User: The target is the heavy metal-associated domain protein from Amedibacillus dolichus: MKTILHVKGMMCANCERRVAQALKEAVGVLQVEASAAKGQVCVEYDEASINEKQLQAIIEEVGYEVVE

The starting antibody Fv, numbered sequentially along each chain, is: VH: EVQLLESGGGLVQPGGSLRLSCAASGFTIELIELSWVRQAPGKGLEWVSSINQLGNKAYYADSVKGRFTISRDNSKNTLYLQMNSLRAEDTAVYYCARLRAPIKEGKYGKAVWGQGTTVTVSS VL: QAVLTQPASLSASPGASASLTCTLRSGINVGDEHIYWYQQKPGSPPQYLLRYFSDSYKQQGSGVPSRFSGSKDASANAGILLISGLQSEDEADYYCMILLDSLDVFGGGTKLTVL

Advisor: All structures and binding effects discussed here are computed predictions, not measurements.

User: In CDR-H3, heavy R100 hydrogen-bonds to the backbone of target E61, and heavy I103 rests against target E65. Does heavy R100N + I103L weaken or strengthen the association?

Advisor: It is predicted to weaken it greatly, leaving no reliable bound pose. Asparagine lacks arginine's reach and charge, which may matter beside these glutamates, though either mutation could be responsible.

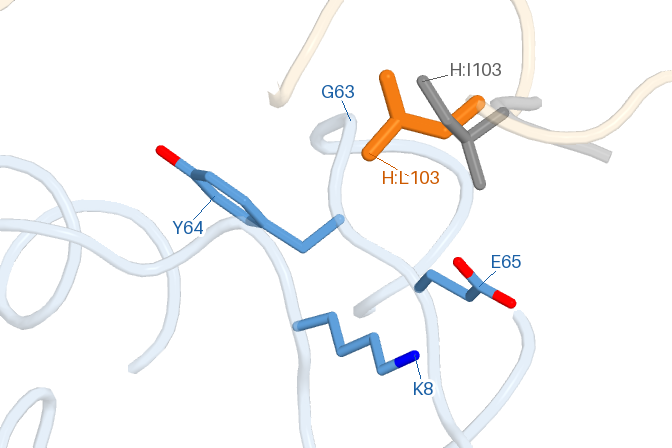
Heavy I103L is shown near target Y64 and E65, with the old side chain gray, the new one orange and target residues blue. In every panel, a dashed line is a polar contact in that particular model; only those that persist from model to model count as bonds in the text.

User: Light H34 lies against target G63 and Y64, and light S102 hydrogen-bonds to target Q21. Does light H34Q + S102K give the target a stronger partner than the parent sequence?

Advisor: No, a far weaker one is predicted. The mutant cannot be placed confidently on the target, so there are no contacts to explain the loss.

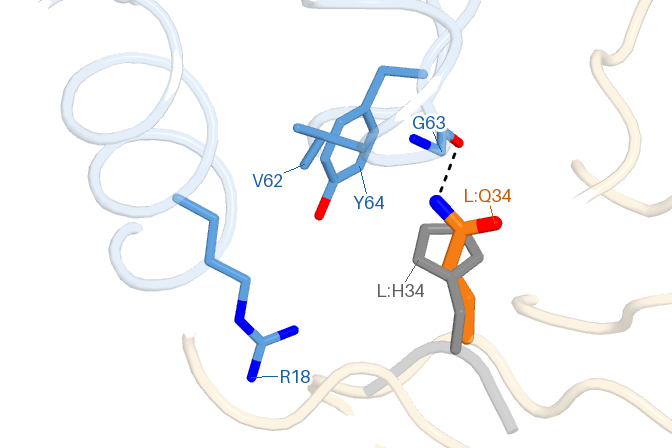
Light H34Q is shown beside target G63 and Y64.

User: Heavy N56 hydrogen-bonds to the backbone of target E25 and touches V27. Rate heavy N56W + light H34Q for binding.

Advisor: Harmful, by prediction. Heavy W56 covers target A26, V27 and I58 but loses the backbone bond, while heavy L54 loses target A26, V27 and I50. The bulky indole probably crowds its neighbor off this hydrophobic patch. Light Q34 still touches target G63 and bonds to its backbone.

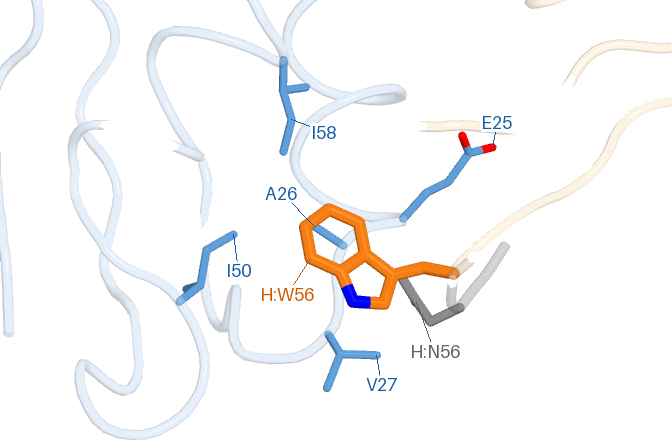
Heavy N56W is shown with target E25, A26, V27 and I58.

User: Heavy Q53 touches target I58, heavy Y59 hydrogen-bonds to target E25, heavy P102 grazes target E60, and heavy K104 forms a salt bridge with target E65. Does heavy Q53W + Y59N + P102H + K104Y weaken or strengthen binding?

Advisor: It sharply weakens predicted binding, and no dependable pose emerges. Removing the partners of two target glutamates may contribute, as may the added bulk.

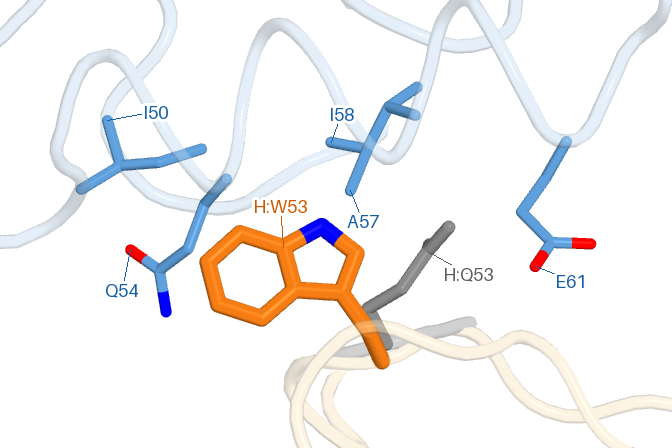
Heavy Q53W, laid onto the parent's pose, is shown near target A57 and I58.

User: Heavy I32 skims target E61, which forms a salt bridge with heavy R98. Heavy L54 contacts target A26, V27 and I50, beside heavy N56. Does heavy I32K + L54W + N56F + R98H make a stronger partner?

Advisor: No, a much weaker one in the model. Heavy K32 and H98 both touch target E61, but a hydrogen bond replaces the salt bridge. Heavy W54 and F56 occupy the hydrophobic patch without the backbone bond to target E25, and heavy L31 and Q53 lose contacts. The large rings may shift the surrounding loops.

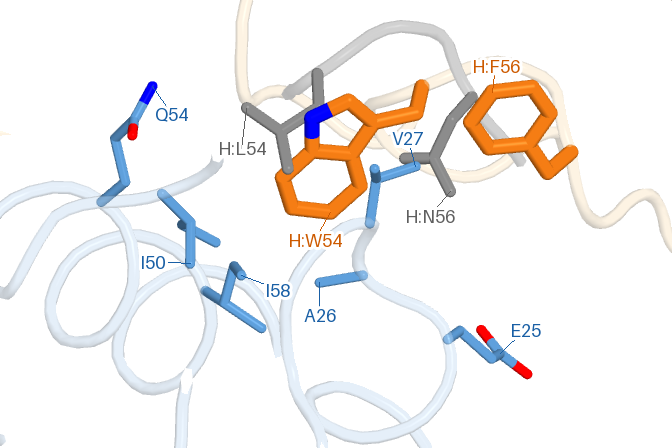
Heavy L54W + N56F is shown with target A26, V27, I50 and I58.

User: Heavy N56 bonds to the target backbone at E25, whereas light L103 has no stable contact. Rate heavy N56T + light L103G.

Advisor: Very harmful, the prediction suggests, with no trustworthy pose. Threonine may be too short to keep the bond, and glycine may loosen CDR-L3.

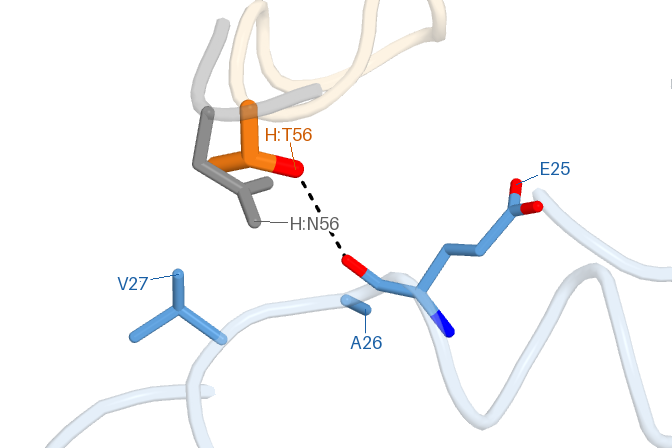
Heavy N56T is shown beside target E25, A26 and V27.

User: Heavy L31 lies along target K53, Q54 and A57, and heavy L54 covers target A26, V27 and I50. Does heavy L31V + L54V weaken or strengthen the association?

Advisor: It weakens the modelled association. Of those contacts, heavy V31 keeps only target K53, and heavy V54 keeps target V27 and I50. Valine is hydrophobic too, but shorter, so reach seems to matter.

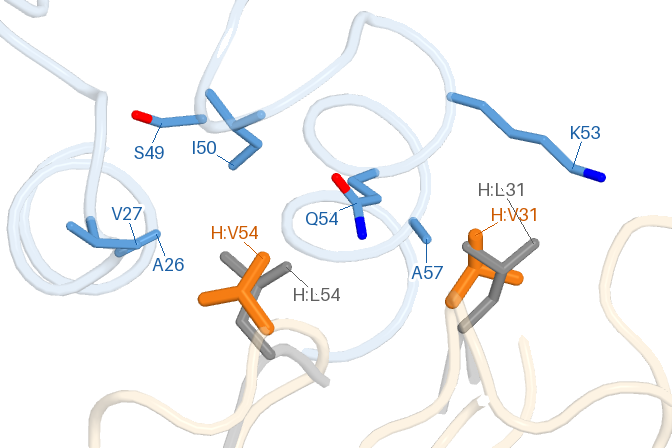
Heavy L31V + L54V is shown with target V27, I50, K53 and A57.

User: Light D32 touches target C12 and hydrogen-bonds to N14 and, through its own backbone, R18. Heavy L54 sits on the hydrophobic patch, heavy P102 grazes target E60, and heavy K107 has no lasting contact. Is heavy L54Y + P102Q + K107E + light D32Q a stronger partner?

Advisor: No, it is predicted to be far weaker, and its placement is uncertain. One possible cost is adding negative charge to CDR-H3, which faces several target glutamates.

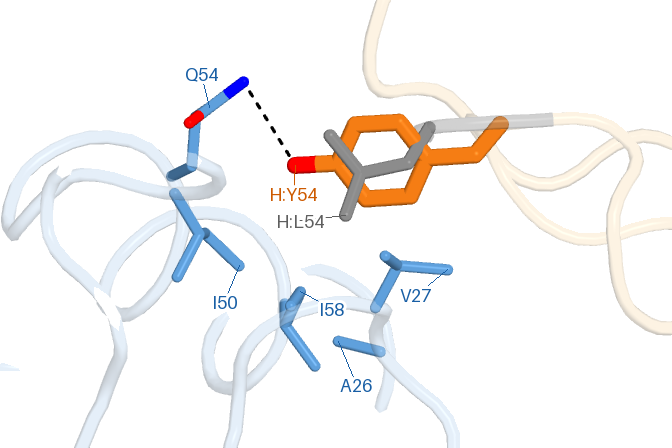
Heavy L54Y is shown near target A26, V27 and I50.

User: Heavy K57 touches target E25, light H34 meets target G63 and Y64, and light L99 rests on target R18 and V62. Light D101 has no regular partner. Rate heavy K57I + light H34R + L99N + D101S.

Advisor: Very harmful, by prediction. No convincing pose remains, but the mutant may lose leucine's nonpolar packing while bringing a positive charge near target R18.

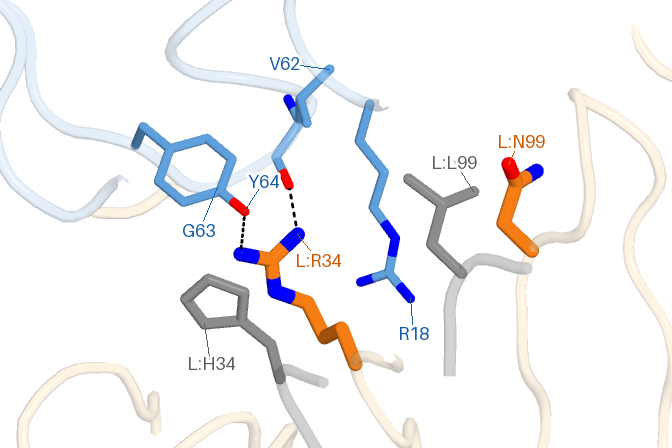
Light H34R + L99N is shown with target R18, V62, G63 and Y64.

User: Light F53 contacts target M11 and C15, while light Y57 lies on target K8 and G9 and bonds to the backbone of K8 and E65. Heavy L31 and P102 border the target helix carrying A57 and E60. Does heavy L31G + P102L + light F53Y + Y57V weaken or strengthen binding?

Advisor: It greatly weakens computed binding, with no settled pose. Glycine and valine plausibly remove too much packing surface from two separate patches.

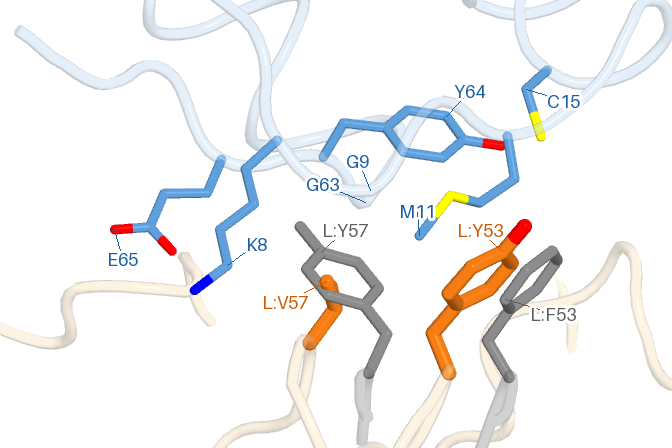
Light F53Y + Y57V is shown near target K8, G9, M11 and C15.

User: Heavy E33 sits against target E61, and light F53 against target M11 and C15. Does heavy E33R + light F53A give a stronger partner?

Advisor: Yes, a stronger one is predicted, and it becomes the parent sequence. Heavy R33 touches target E61 and bonds to it through its own backbone, while light A53 keeps target M11. Heavy K107 gains a salt bridge with target E60, though light D32 loses its bond to target R18. Relieving repulsion between glutamates is a plausible reason, but neither mutation is tested alone.

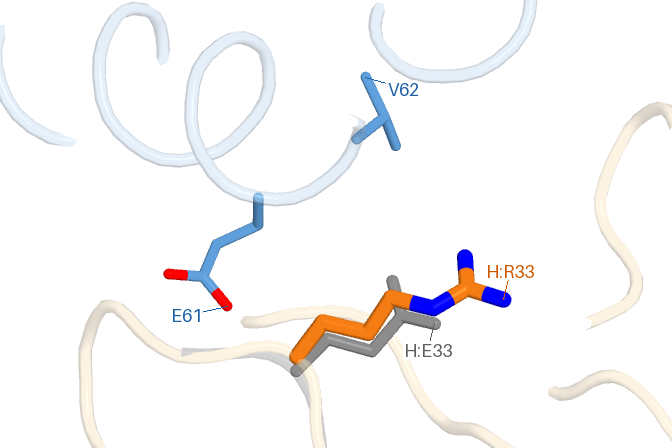
Heavy E33R is shown beside target E61 and V62.

User: Light H34 now bonds to the backbone of target G9 and G63 and touches Y64. Heavy N56 bonds to target E25, heavy N52 brushes target E25 and A26, and heavy E30 has no stable contact. Rate heavy E30Q + N52V + N56V + light H34Y.

Advisor: Very harmful in the model, with no reliable pose. Valine's side chain cannot hydrogen-bond, and tyrosine may be too large to sit so close to the target backbone.

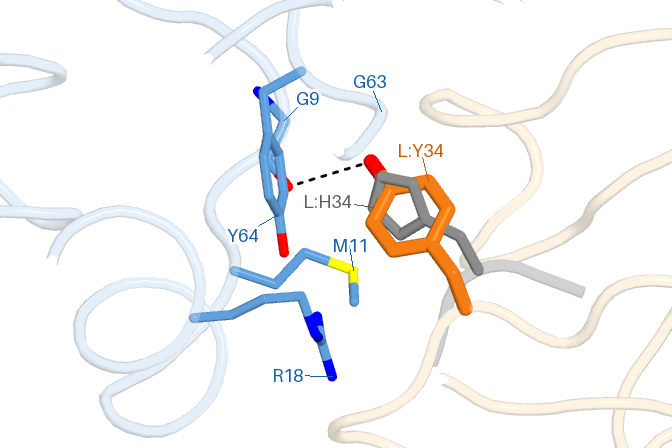
Light H34Y is shown with target G9, G63 and Y64.

User: Heavy R33 contacts target E61, light R51 bonds to the backbone of target G63, light Y57 to that of target G63 and E65, and light S102 to target Q21. Does heavy R33A + light R51K + Y57F + S102R weaken or strengthen the association?

Advisor: It strengthens the predicted association, making this the new parent sequence. Light R102 lies along target Q21 and A22 and forms a salt bridge with E25. Light K51 keeps the backbone bond, while light F57 covers target K8, G9, Y64 and E65 without tyrosine's bonds. Heavy A33 still touches target E61, whose salt bridge passes from heavy R98 to heavy R100. The added charge pair may help, and heavy position 33 apparently needs no positive charge.

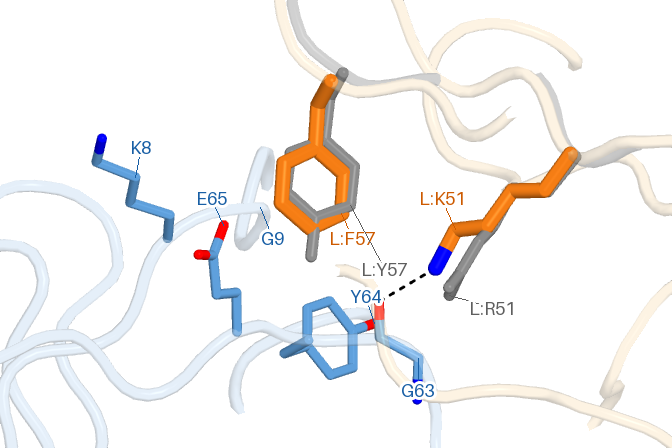
Light R51K + Y57F is shown near target K8, G63, Y64 and E65.

User: Heavy N52 only brushes target E25 and A26, and light F57 spans target K8, G9, Y64 and E65. Is heavy N52K + light F57H a stronger partner than the parent sequence?

Advisor: No, a far weaker one is expected. Heavy K52 gains a salt bridge with target E61, but heavy L31, Q53 and L54 each lose a contact as packing shifts. Light H57 bonds to the backbone of target G63 yet releases K8 and E65. The new polar contacts apparently do not repay the disturbed packing.

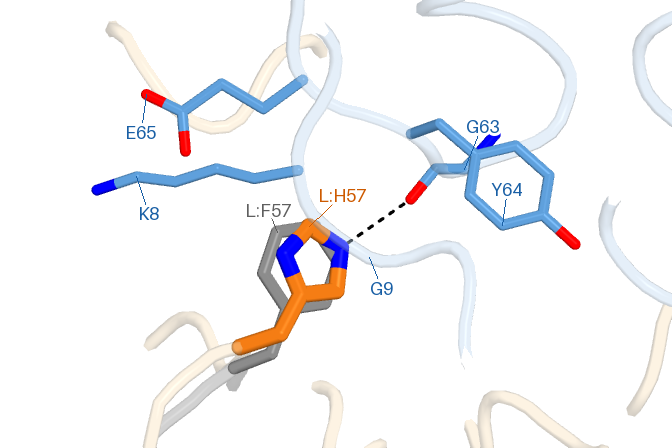
Light F57H is shown with target K8, G9, G63 and Y64.

User: Heavy I103 touches target E65, and light H34 bonds to the backbone of target G9 and G63 and touches Y64. Rate heavy I103M + light H34Q.

Advisor: Beneficial, by prediction, and both mutations enter the parent sequence. Heavy M103 keeps target E65 and bonds through its own backbone to target E60, perhaps because an unbranched side chain lets the loop settle. Light Q34 rests on target G63 and bonds to its backbone. Its earlier losses may therefore reflect the accompanying mutations or the different parent.

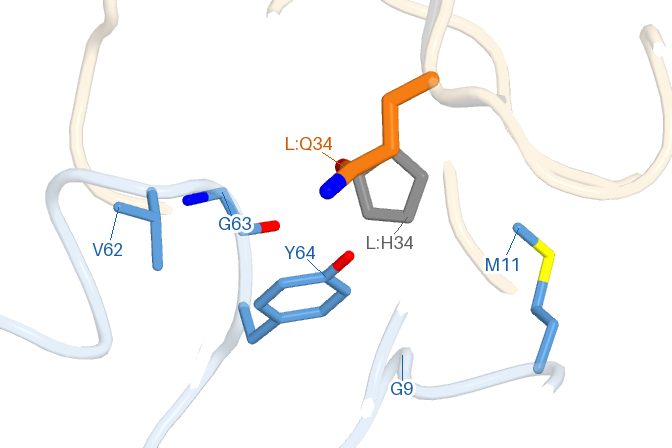
Light H34Q is shown beside target G9, G63 and Y64.

User: Heavy L31 contacts target K53, Q54 and A57. Light G31 grazes target M11, light D32 touches target C12 and bonds to N14, and light E33 forms a salt bridge with target R18. Does heavy L31Q + light G31K + D32Q + E33Q weaken or strengthen binding?

Advisor: It severely weakens predicted binding. Light Q32 keeps only target C12, and the other new side chains hardly reach the target. Losing the bonds to target N14 and R18, along with leucine's packing, probably explains the drop.

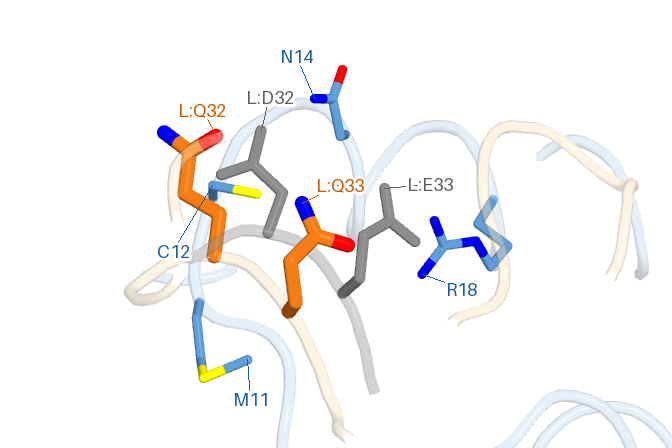
Light D32Q + E33Q is shown with target C12, N14 and R18.

User: Heavy N56 bonds to the backbone of target E25, and light A53 touches target M11. Does heavy N56M + light A53Y make a stronger partner?

Advisor: No, a much weaker one is computed. Heavy M56 touches target V27 but gives up the bond, and light Y53 reaches nothing beyond target M11. Heavy L54, light L99 and light R102 also lose some packing. The missing bond is a likely contributor, since every mutant replacing heavy N56 fares worse, although always with other mutations present.

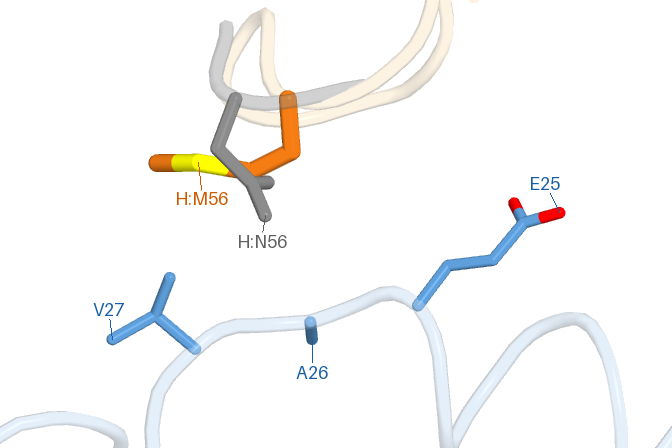
Heavy N56M is shown near target E25, A26 and V27.

User: Which design is best overall?

Advisor: The one carrying heavy E33A + I103M + light H34Q + R51K + F53A + Y57F + S102R, which is predicted to bind far better than the start: VH: EVQLLESGGGLVQPGGSLRLSCAASGFTIELIALSWVRQAPGKGLEWVSSINQLGNKAYYADSVKGRFTISRDNSKNTLYLQMNSLRAEDTAVYYCARLRAPMKEGKYGKAVWGQGTTVTVSS VL: QAVLTQPASLSASPGASASLTCTLRSGINVGDEQIYWYQQKPGSPPQYLLKYASDSFKQQGSGVPSRFSGSKDASANAGILLISGLQSEDEADYYCMILLDRLDVFGGGTKLTVL

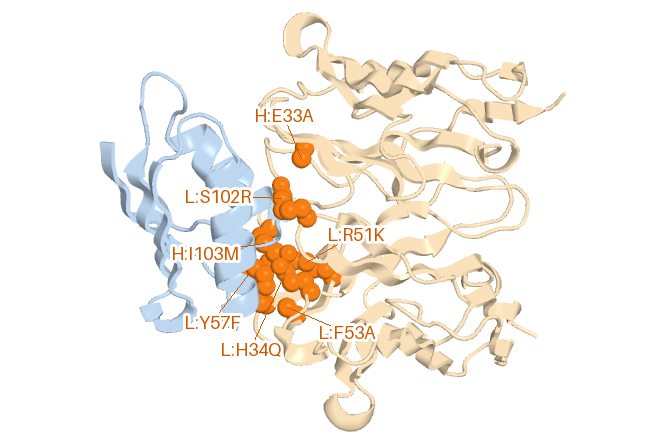
The final complex is shown with the target pale blue, the binder pale orange and side chains that differ from the start as orange spheres.

User: What does this target want from a binder?

Advisor: The predictions favor matching its charges locally: heavy R100 for target E61, light R102 for target E25, and light E33 for target R18. Heavy position 33, facing target E61, accepts alanine or arginine and seems better without an acid.

They also favor hydrogen-bond donors for exposed target backbone, with heavy N56 at target E25, heavy Q53 at target A57, and light Q34 and K51 at target G63. Light D32 and heavy Y59 add bonds to the side chains of target N14 and E25, respectively.

For packing, they favor leucines at heavy 31, heavy 54 and light 99, methionine at heavy 103, and phenylalanine at light 57, while alanine suffices at light 53.

Because the mutations come in groups, individual preferences remain inferences. Still, the predictions argue against shortening those leucines or making them polar, crowding CDR-H2 with aromatic rings, replacing heavy N56, or neutralizing the CDR-L1 acids.